Substitutions in a minibinder against a DUF2294 domain-containing protein

Our target is a DUF2294 domain-containing protein from Patulibacter, represented by this sequence: MPDRPHVPQQEISNRIAQLYKTRLGRGPTKVSTTIVGDLVVCVLEDTDTPFEETLLGLGAQDLVQEARSRFQLECTPELVAIVERATGRSVRVHVPGYRASLDAATEVFLLQDDALVGGPGVG

We start from this 63-residue minibinder: SEEIDRIVAEVERRLEALVTGPAPSVAGWLEIVNQSAEEFDLTDPELLQRVAPVIRRALRRLP

Predicted structure:
């Protein structure tokens, strides 16, 4: 096979989908990753399981919301490792997002500004 | 019914083992809940009404 260009967005999307599949037994049907400067934004679609959809239909969105929000925070070390491996840059902040009734999740990362790490600051 | 009672007890047993075991985690809770839902068809309204408080209580006990 000829050499393929490195596409960190594709690597991040694939590995996040795999992480969700491994941890929840079902991965999202689509993960879209955008990198702009120091910002990495991942949007995950169709992550809700049939049981979670049933809970949402019965008004138990508080349970689904709590479980998924805590799951994303619990996954922070692995999610950060995925992004750092793909970009070769350090993650400074991980900001997960989930809205139980919207069938979408986000994983947002702010990367370390190498200029700031190299300097003592302005002044 | 006796089958509903048995299913609820089994789900509770799995969650108790997670919560009191060596590696409690929310990922483990999600795995047990989703796998049990598929195995036992927890979408049945009577069964779900009985199981919902069990799964809520277990989630609150996790770190």
């Amino acid at each position: 096979m000829p050499d393929r260009p490195h596409v960190p967005q594709q690597e991040i999307s694939n590995r996040i989908a795999q992480l969700y599949k491994t941890r929840l037994g079902r991965g999202p049907t689509k993960v879209s990753t955008t990198i702009v400067g120091d910002l990495v934004v991942c949007v995950l679609e169709d992550t809700d399981t049939p049981f979670e959809e049933t809970l949402l239909g019965l008004g138990a969105q508080d349970l689904v919301q709590e479980a998924r929000s805590r799951f994303q925070l619990e996954c922070t070390p692995e999610l950060v490792a995925i992004v750092e491996r793909a970009t070769g840059r350090s993650v400074r902040v991980h900001v997960p997002g989930y809205r139980a009734s919207l069938d979408a999740a986000t994983e947002v990362f702010l990367l370390q500004d190498d200029a700031l790490v190299g300097g003592p600051g302005v002044g | 019914s006796e089958e509903i009672d048995r299913i609820v007890a089994e789900v509770e047993r799995r969650l108790e083992a997670l919560v009191t075991g060596p590696a409690p985690s929310v990922a483990g809770w999600l795995e047990i809940v989703n796998q049990s839902a598929e195995e036992f068809d927890l979408t049945d309204p009577e069964l779900l009404q009985r199981v919902a408080p069990v799964i809520r209580r277990a989630l609150r006990r996790l770190p």

Every structure here, and the effect of every substitution, is inferred from computational predictions rather than measured.

Our first mutant is Asn34Val, in the binder's second helix. All told, it is predicted to bind the target far more weakly. Asn34 lies against the target's Thr49 and hydrogen-bonds to it, which a valine side chain cannot do. That bond may well matter, though the mutant cannot be placed reliably enough for us to inspect its contacts. The starting design remains the parent, meaning the best design so far, on which each new mutant is built.

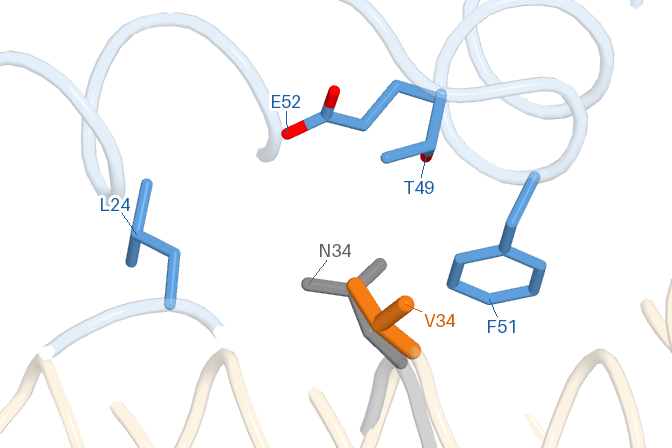
Asn34Val, with the old side chain in gray, the new one in orange, and the target's Leu24, Thr49, Phe51 and Glu52 in blue. Only one of the repeated predictions is pictured each time, with dashes for its possible hydrogen bonds; some don't hold up in repeat predictions, and the text doesn't count them.

With Leu48Asp, in the third helix, the binder's predicted hold on the target loosens. Leucine rests against the target's Phe51, Leu55 and Leu58. Aspartate still reaches Phe51 and Leu58 but trades Leu55 for Thr54. The likely cost is that of pulling a charged group out of water and setting it on an oily surface. We keep Leu48.

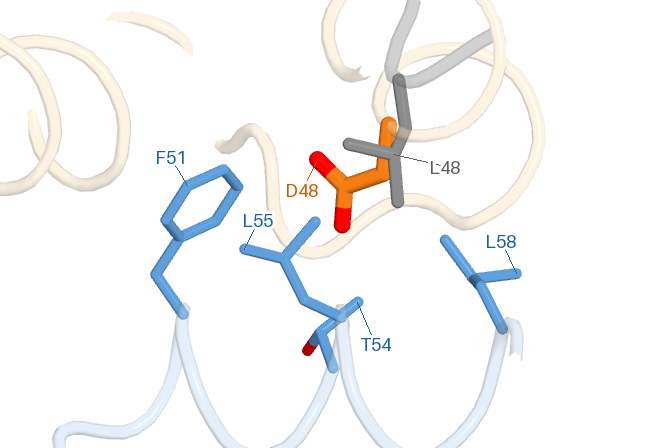
Leu48Asp with the target's Phe51, Thr54, Leu55 and Leu58.

The Ala37Tyr mutant is predicted to bind more strongly. On the second helix, alanine touches only the target's Phe51. Tyrosine extends to Pro50 and Thr54 as well and hydrogen-bonds to Thr54, while the binder's Thr43 gives up its contact with that threonine. A ring tipped with a hydroxyl seems well suited to a spot where nonpolar surface meets a polar side chain. This mutant becomes the parent.

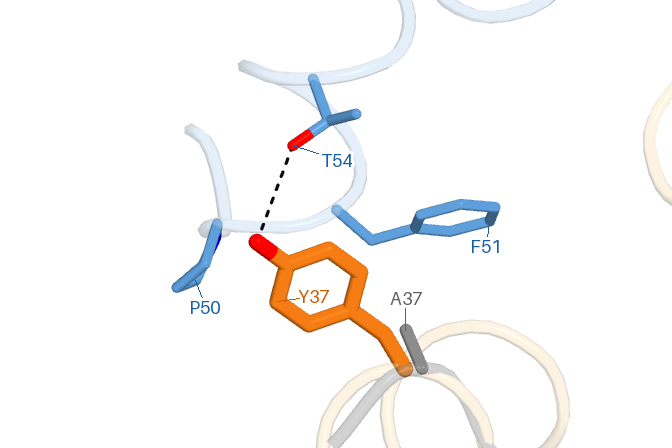
Ala37Tyr beside the target's Pro50, Phe51 and Thr54.

Carrying Glu31Arg, the design is expected to be a stronger binder than the parent. The glutamate, also on the second helix, has no lasting contact with the target. Arginine just grazes the target's Arg23, and the binder's Ala27 settles against that residue again, as in the starting design. Removing an acid near an arginine is hardly an obvious gain, and these small contact changes don't fully explain it. We carry Arg31 forward with Tyr37.

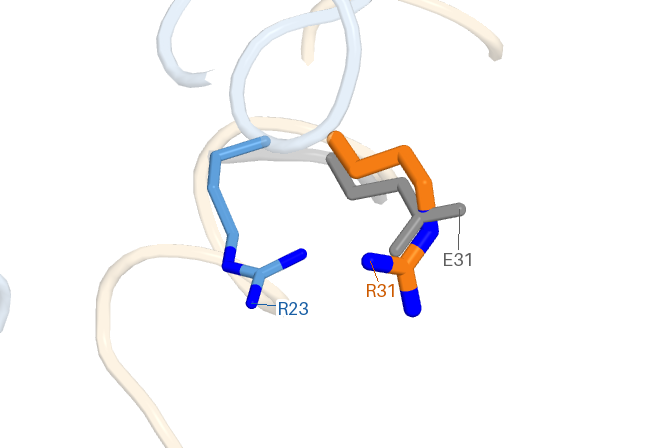
Glu31Arg and the target's Arg23.

Here's what Pro63Glu does to this binder: it lowers predicted affinity. Proline ends the binder's chain, and its backbone hydrogen-bonds to the target's Arg70. Glutamate loses that bond and brings a negative charge close to the target's Glu66. Both the missing bond and the repulsion could contribute, and Pro63 stays.

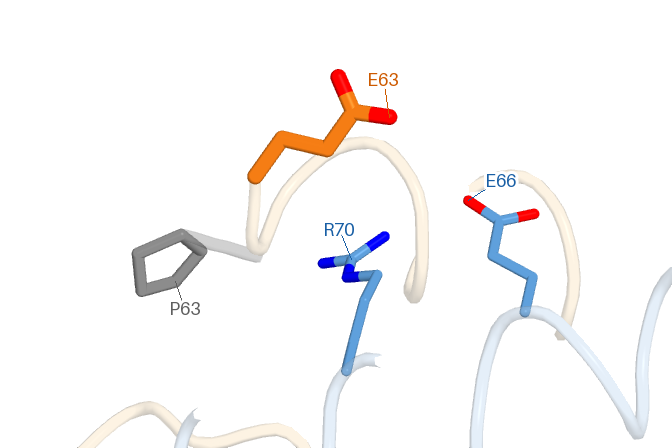
Pro63Glu with the target's Glu66 and Arg70.

As for Val33Ala, predicted binding suffers badly. Valine, on the second helix, sits against the target's Phe51, and so does alanine. Elsewhere, though, the binder's Leu42 loses touch with Phe51, while its Arg31 gains a hydrogen bond to the backbone of the target's Thr22. In this parent, the smaller side chain may unsettle the packing around the phenylalanine. We retain the valine.

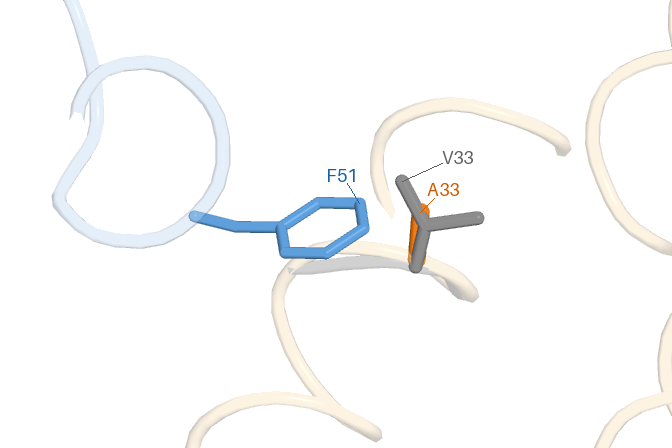
Val33Ala beside the target's Phe51.

Next comes Ser25Arg, in the loop leading into the second helix. All told, this mutant is expected to bind far more weakly. Serine only brushes the target's Glu74. Arginine finds no consistent partner, and the whole binder docks differently. Serine often caps the start of a helix, so its value may be structural, but the contacts alone don't tell us. The parent is unchanged.

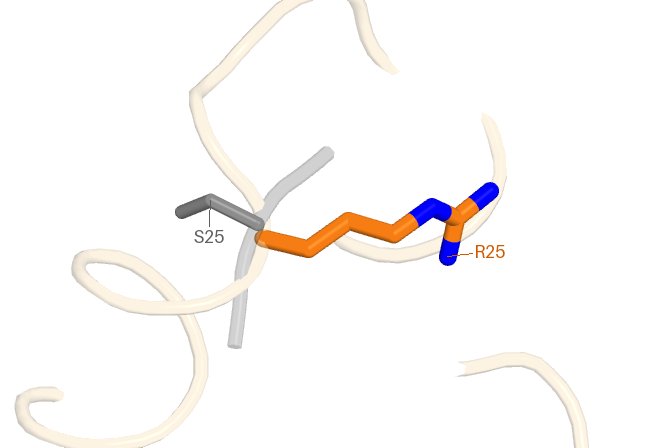
Ser25Arg, with the old binder laid onto the new pose and no target residue close enough to draw.

With Val26Glu, the modelled hold on the target loosens sharply. At the start of the second helix, valine nestles against the target's Ala67, Arg70 and Phe71, and its backbone hydrogen-bonds to Glu74. With glutamate, the binder shifts to another position, where the new side chain merely skims the target's Leu73. Presumably the original site accommodates a carboxylate poorly. We keep Val26.

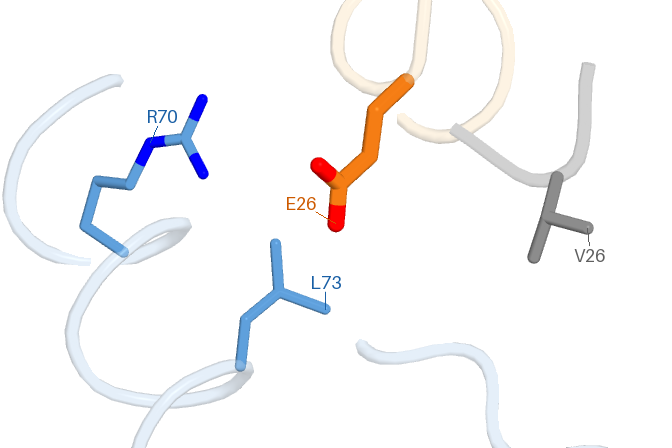
Val26Glu, with the old binder laid onto the new pose, and the target's Arg70 and Leu73.

The Trp29Leu mutant is predicted to bind less strongly. From the second helix, tryptophan spans the target's Leu63 and Ala67. Leucine makes no sustained contact, and the binder's Val26 also loses Ala67. Being hydrophobic is apparently not enough here, and the reach of the large ring seems to count. Trp29 remains.

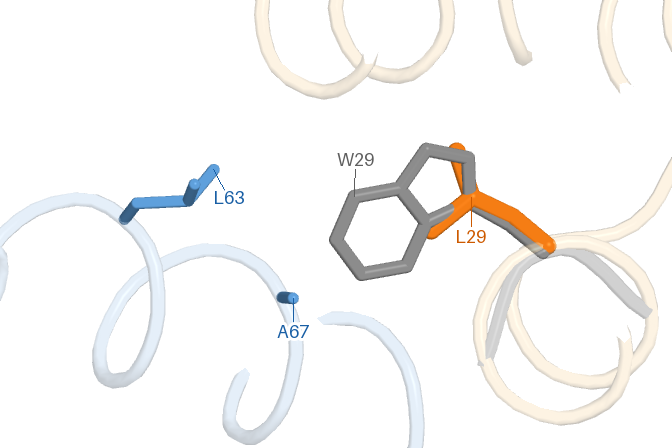
Trp29Leu with the target's Leu63 and Ala67.

Carrying Leu42Tyr, the design is modelled as a much weaker binder than the parent. This position lies in the loop between the second and third helices, and either side chain contacts the target's Phe51. The binder's Leu48 even gains a contact with the target's Thr54, so the contacts don't explain the drop. Perhaps the bulkier, more polar ring fits awkwardly. We stay with leucine.

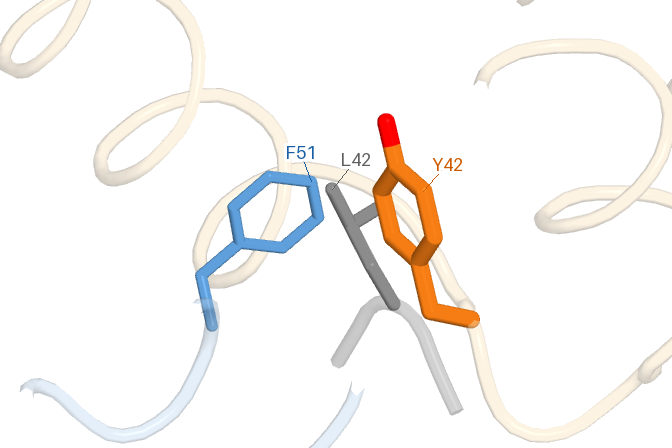
Leu42Tyr next to the target's Phe51.

Here's what Pro63Ile does: it greatly lowers computed affinity. Isoleucine leans on the target's Glu66 and Arg70, but the backbone hydrogen bond to Arg70 is gone, and the binder's Leu59 loses both its bond and its packing with that arginine. Farther away, the binder's Tyr37 stops packing against the target's Thr54, and new contacts from the binder's Asn34, Leu48 and Ile55 evidently don't compensate. Glutamate and isoleucine both forfeit the terminal bond, which suggests that proline's rigid ring shapes the tail to meet Arg70. Pro63 stays.

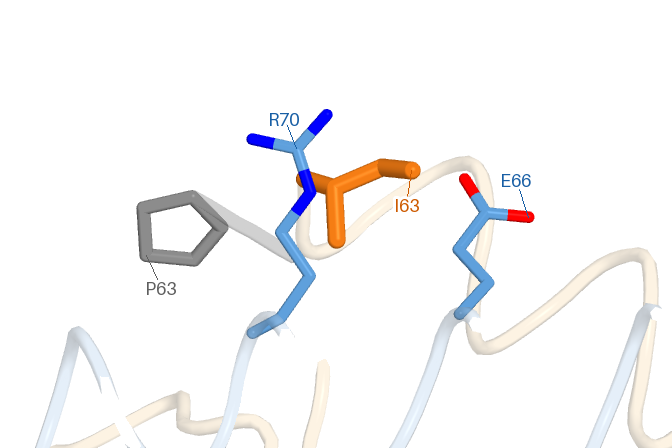
Pro63Ile with the target's Glu66 and Arg70.

When it comes to Ala52Ile, predicted binding improves. Alanine, on the third helix, makes no regular contact with the target, whereas isoleucine reaches the target's Leu55. The larger side chain plausibly covers hydrophobic surface that a methyl group leaves open. Ile52 joins Tyr37 and Arg31 in the parent.

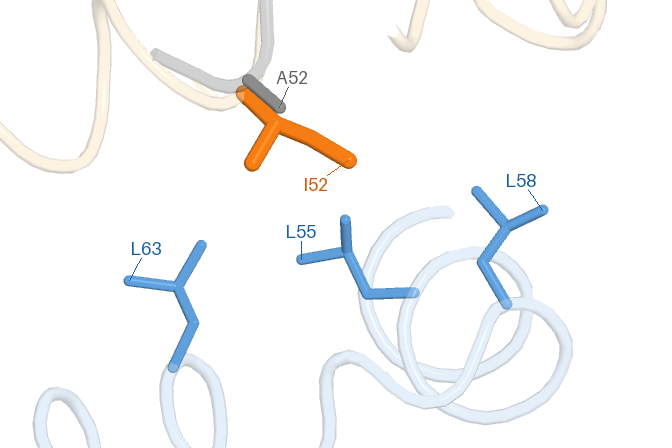
Ala52Ile among the target's Leu55, Leu58 and Leu63.

We return to the second helix with Val26Arg. All told, this mutant is predicted to bind far more weakly. Arginine keeps valine's contacts and adds a salt bridge to the target's Glu66, but it also comes close to the like-charged Arg70. The binder's Leu59 loses its hydrogen bond and packing with Arg70, and its Trp29 loses the target's Leu63, although the binder's Leu30 and Leu59 pick up other contacts. With both charges faring poorly, position 26 appears to need a compact, nonpolar residue, and we keep valine.

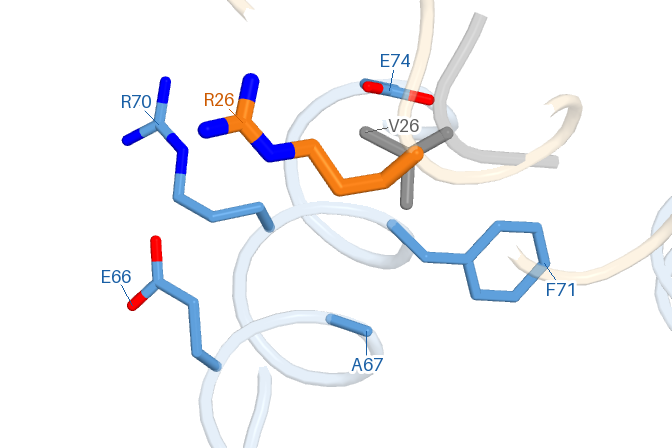
Val26Arg with the target's Glu66, Ala67, Arg70, Phe71 and Glu74.

With Val33Ala, now made in the parent containing Ile52, the predicted hold on the target is essentially unchanged. Alanine again takes over valine's contact with the target's Phe51, and this time the binder's Leu42 keeps its own. Ile52 is the only difference between the two parents, so its extra packing may make the smaller residue tolerable. The cost of a substitution can evidently depend on its background. With nothing gained, Val33 stays.

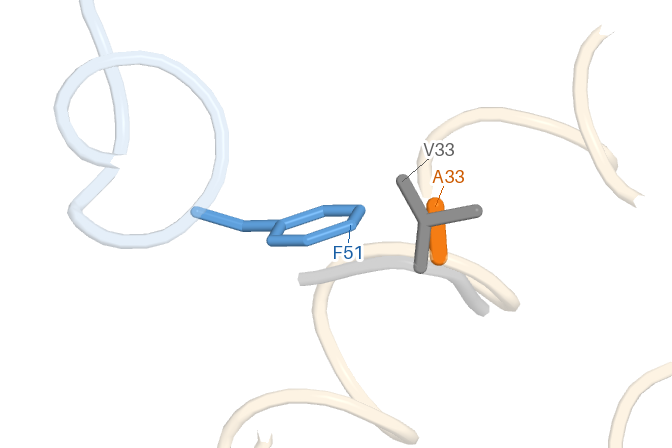
Val33Ala in the Ile52 parent, with the target's Phe51.

The Ala27Val mutant is expected to bind about as strongly as the parent. Near the start of the second helix, either residue touches the target's Arg23 and Phe71 and makes a backbone hydrogen bond to Glu74. The binder's Arg31 loses a contact with the target's Leu24, at no apparent net cost. There seems to be room for valine but no reward for it, so we keep alanine.

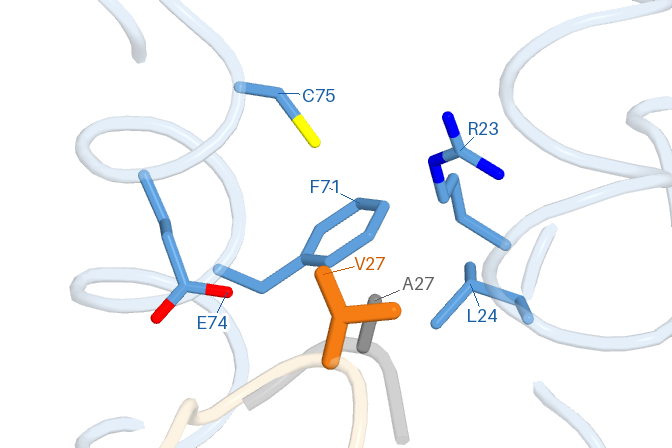
Ala27Val with the target's Arg23, Leu24, Phe71, Glu74 and Cys75.

Carrying Leu62Trp, the design is predicted to be a weaker binder than the parent. In the binder's tail, leucine offers its backbone to the target's Arg70 for a hydrogen bond. Tryptophan loses that bond and makes only glancing contact with the arginine, while the binder's Arg31 again loses the target's Leu24. The bulky ring may pull the tail out of position. Leu62 is retained.

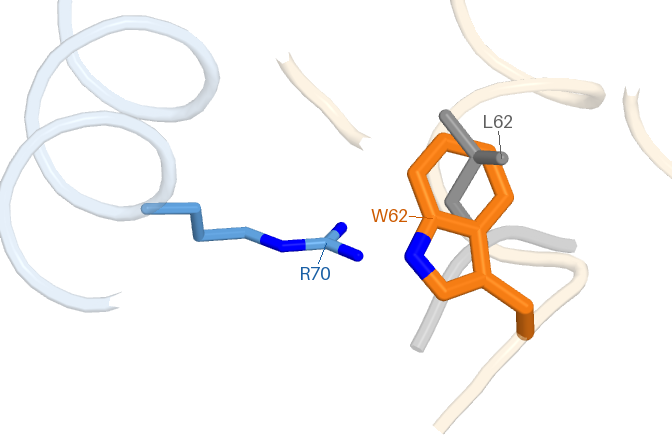
Leu62Trp near the target's Arg70.

The best design overall therefore carries Glu31Arg, Ala37Tyr and Ala52Ile. It is predicted to bind far better than the starting design, and its interface is modelled with confidence.

Here is its sequence: SEEIDRIVAEVERRLEALVTGPAPSVAGWLRIVNQSYEEFDLTDPELLQRVIPVIRRALRRLP

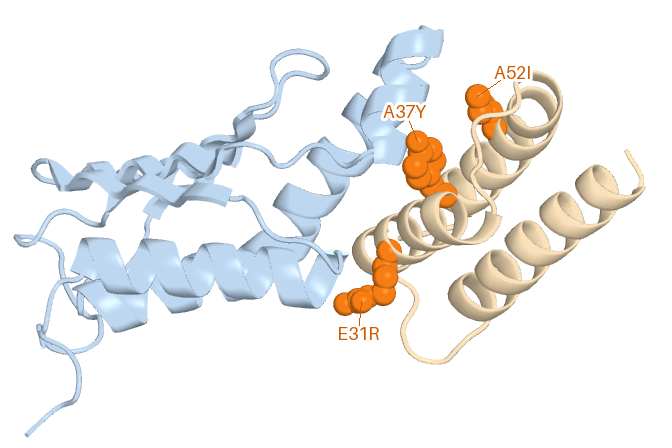
The whole final complex, with the target in pale blue, the binder in pale orange, and the side chains of Arg31, Tyr37 and Ile52 as orange spheres.

So what does this target want from a binder? The predictions favor nonpolar cover for the target's Phe51, Leu55, Leu58 and Leu63, supplied by aliphatic side chains at binder positions 33, 42, 48, 52 and 55. Isoleucine does better than alanine at 52, and alanine at 33 is tolerated only in the parent that has that isoleucine. At the edge of this patch, they favor tyrosine at 37, which can both pack and hydrogen-bond to the target's Thr54.

Around the target's Ala67 and Phe71, they favor a compact hydrophobic residue at binder position 26, alanine or valine at 27, and a large aromatic ring at 29, with Leu30 alongside. Polar contacts complete the modelled interface: the binder's Asn34 bonds to the target's Thr49, Arg31 to the backbone of the target's Thr22, and Arg56, untested here, pairs with the target's Asp62. The binder's backbone contributes too, meeting the target's Glu74 at positions 26 and 27, and its Arg70 at 59, 62 and 63.

The predictions argue against a charge at binder position 26, an acid at 48, bulky rings at 42 or 62, and giving up Ser25, Asn34 or the terminal proline. What they favor is reaching more of the target's surface while leaving those backbone hydrogen bonds intact.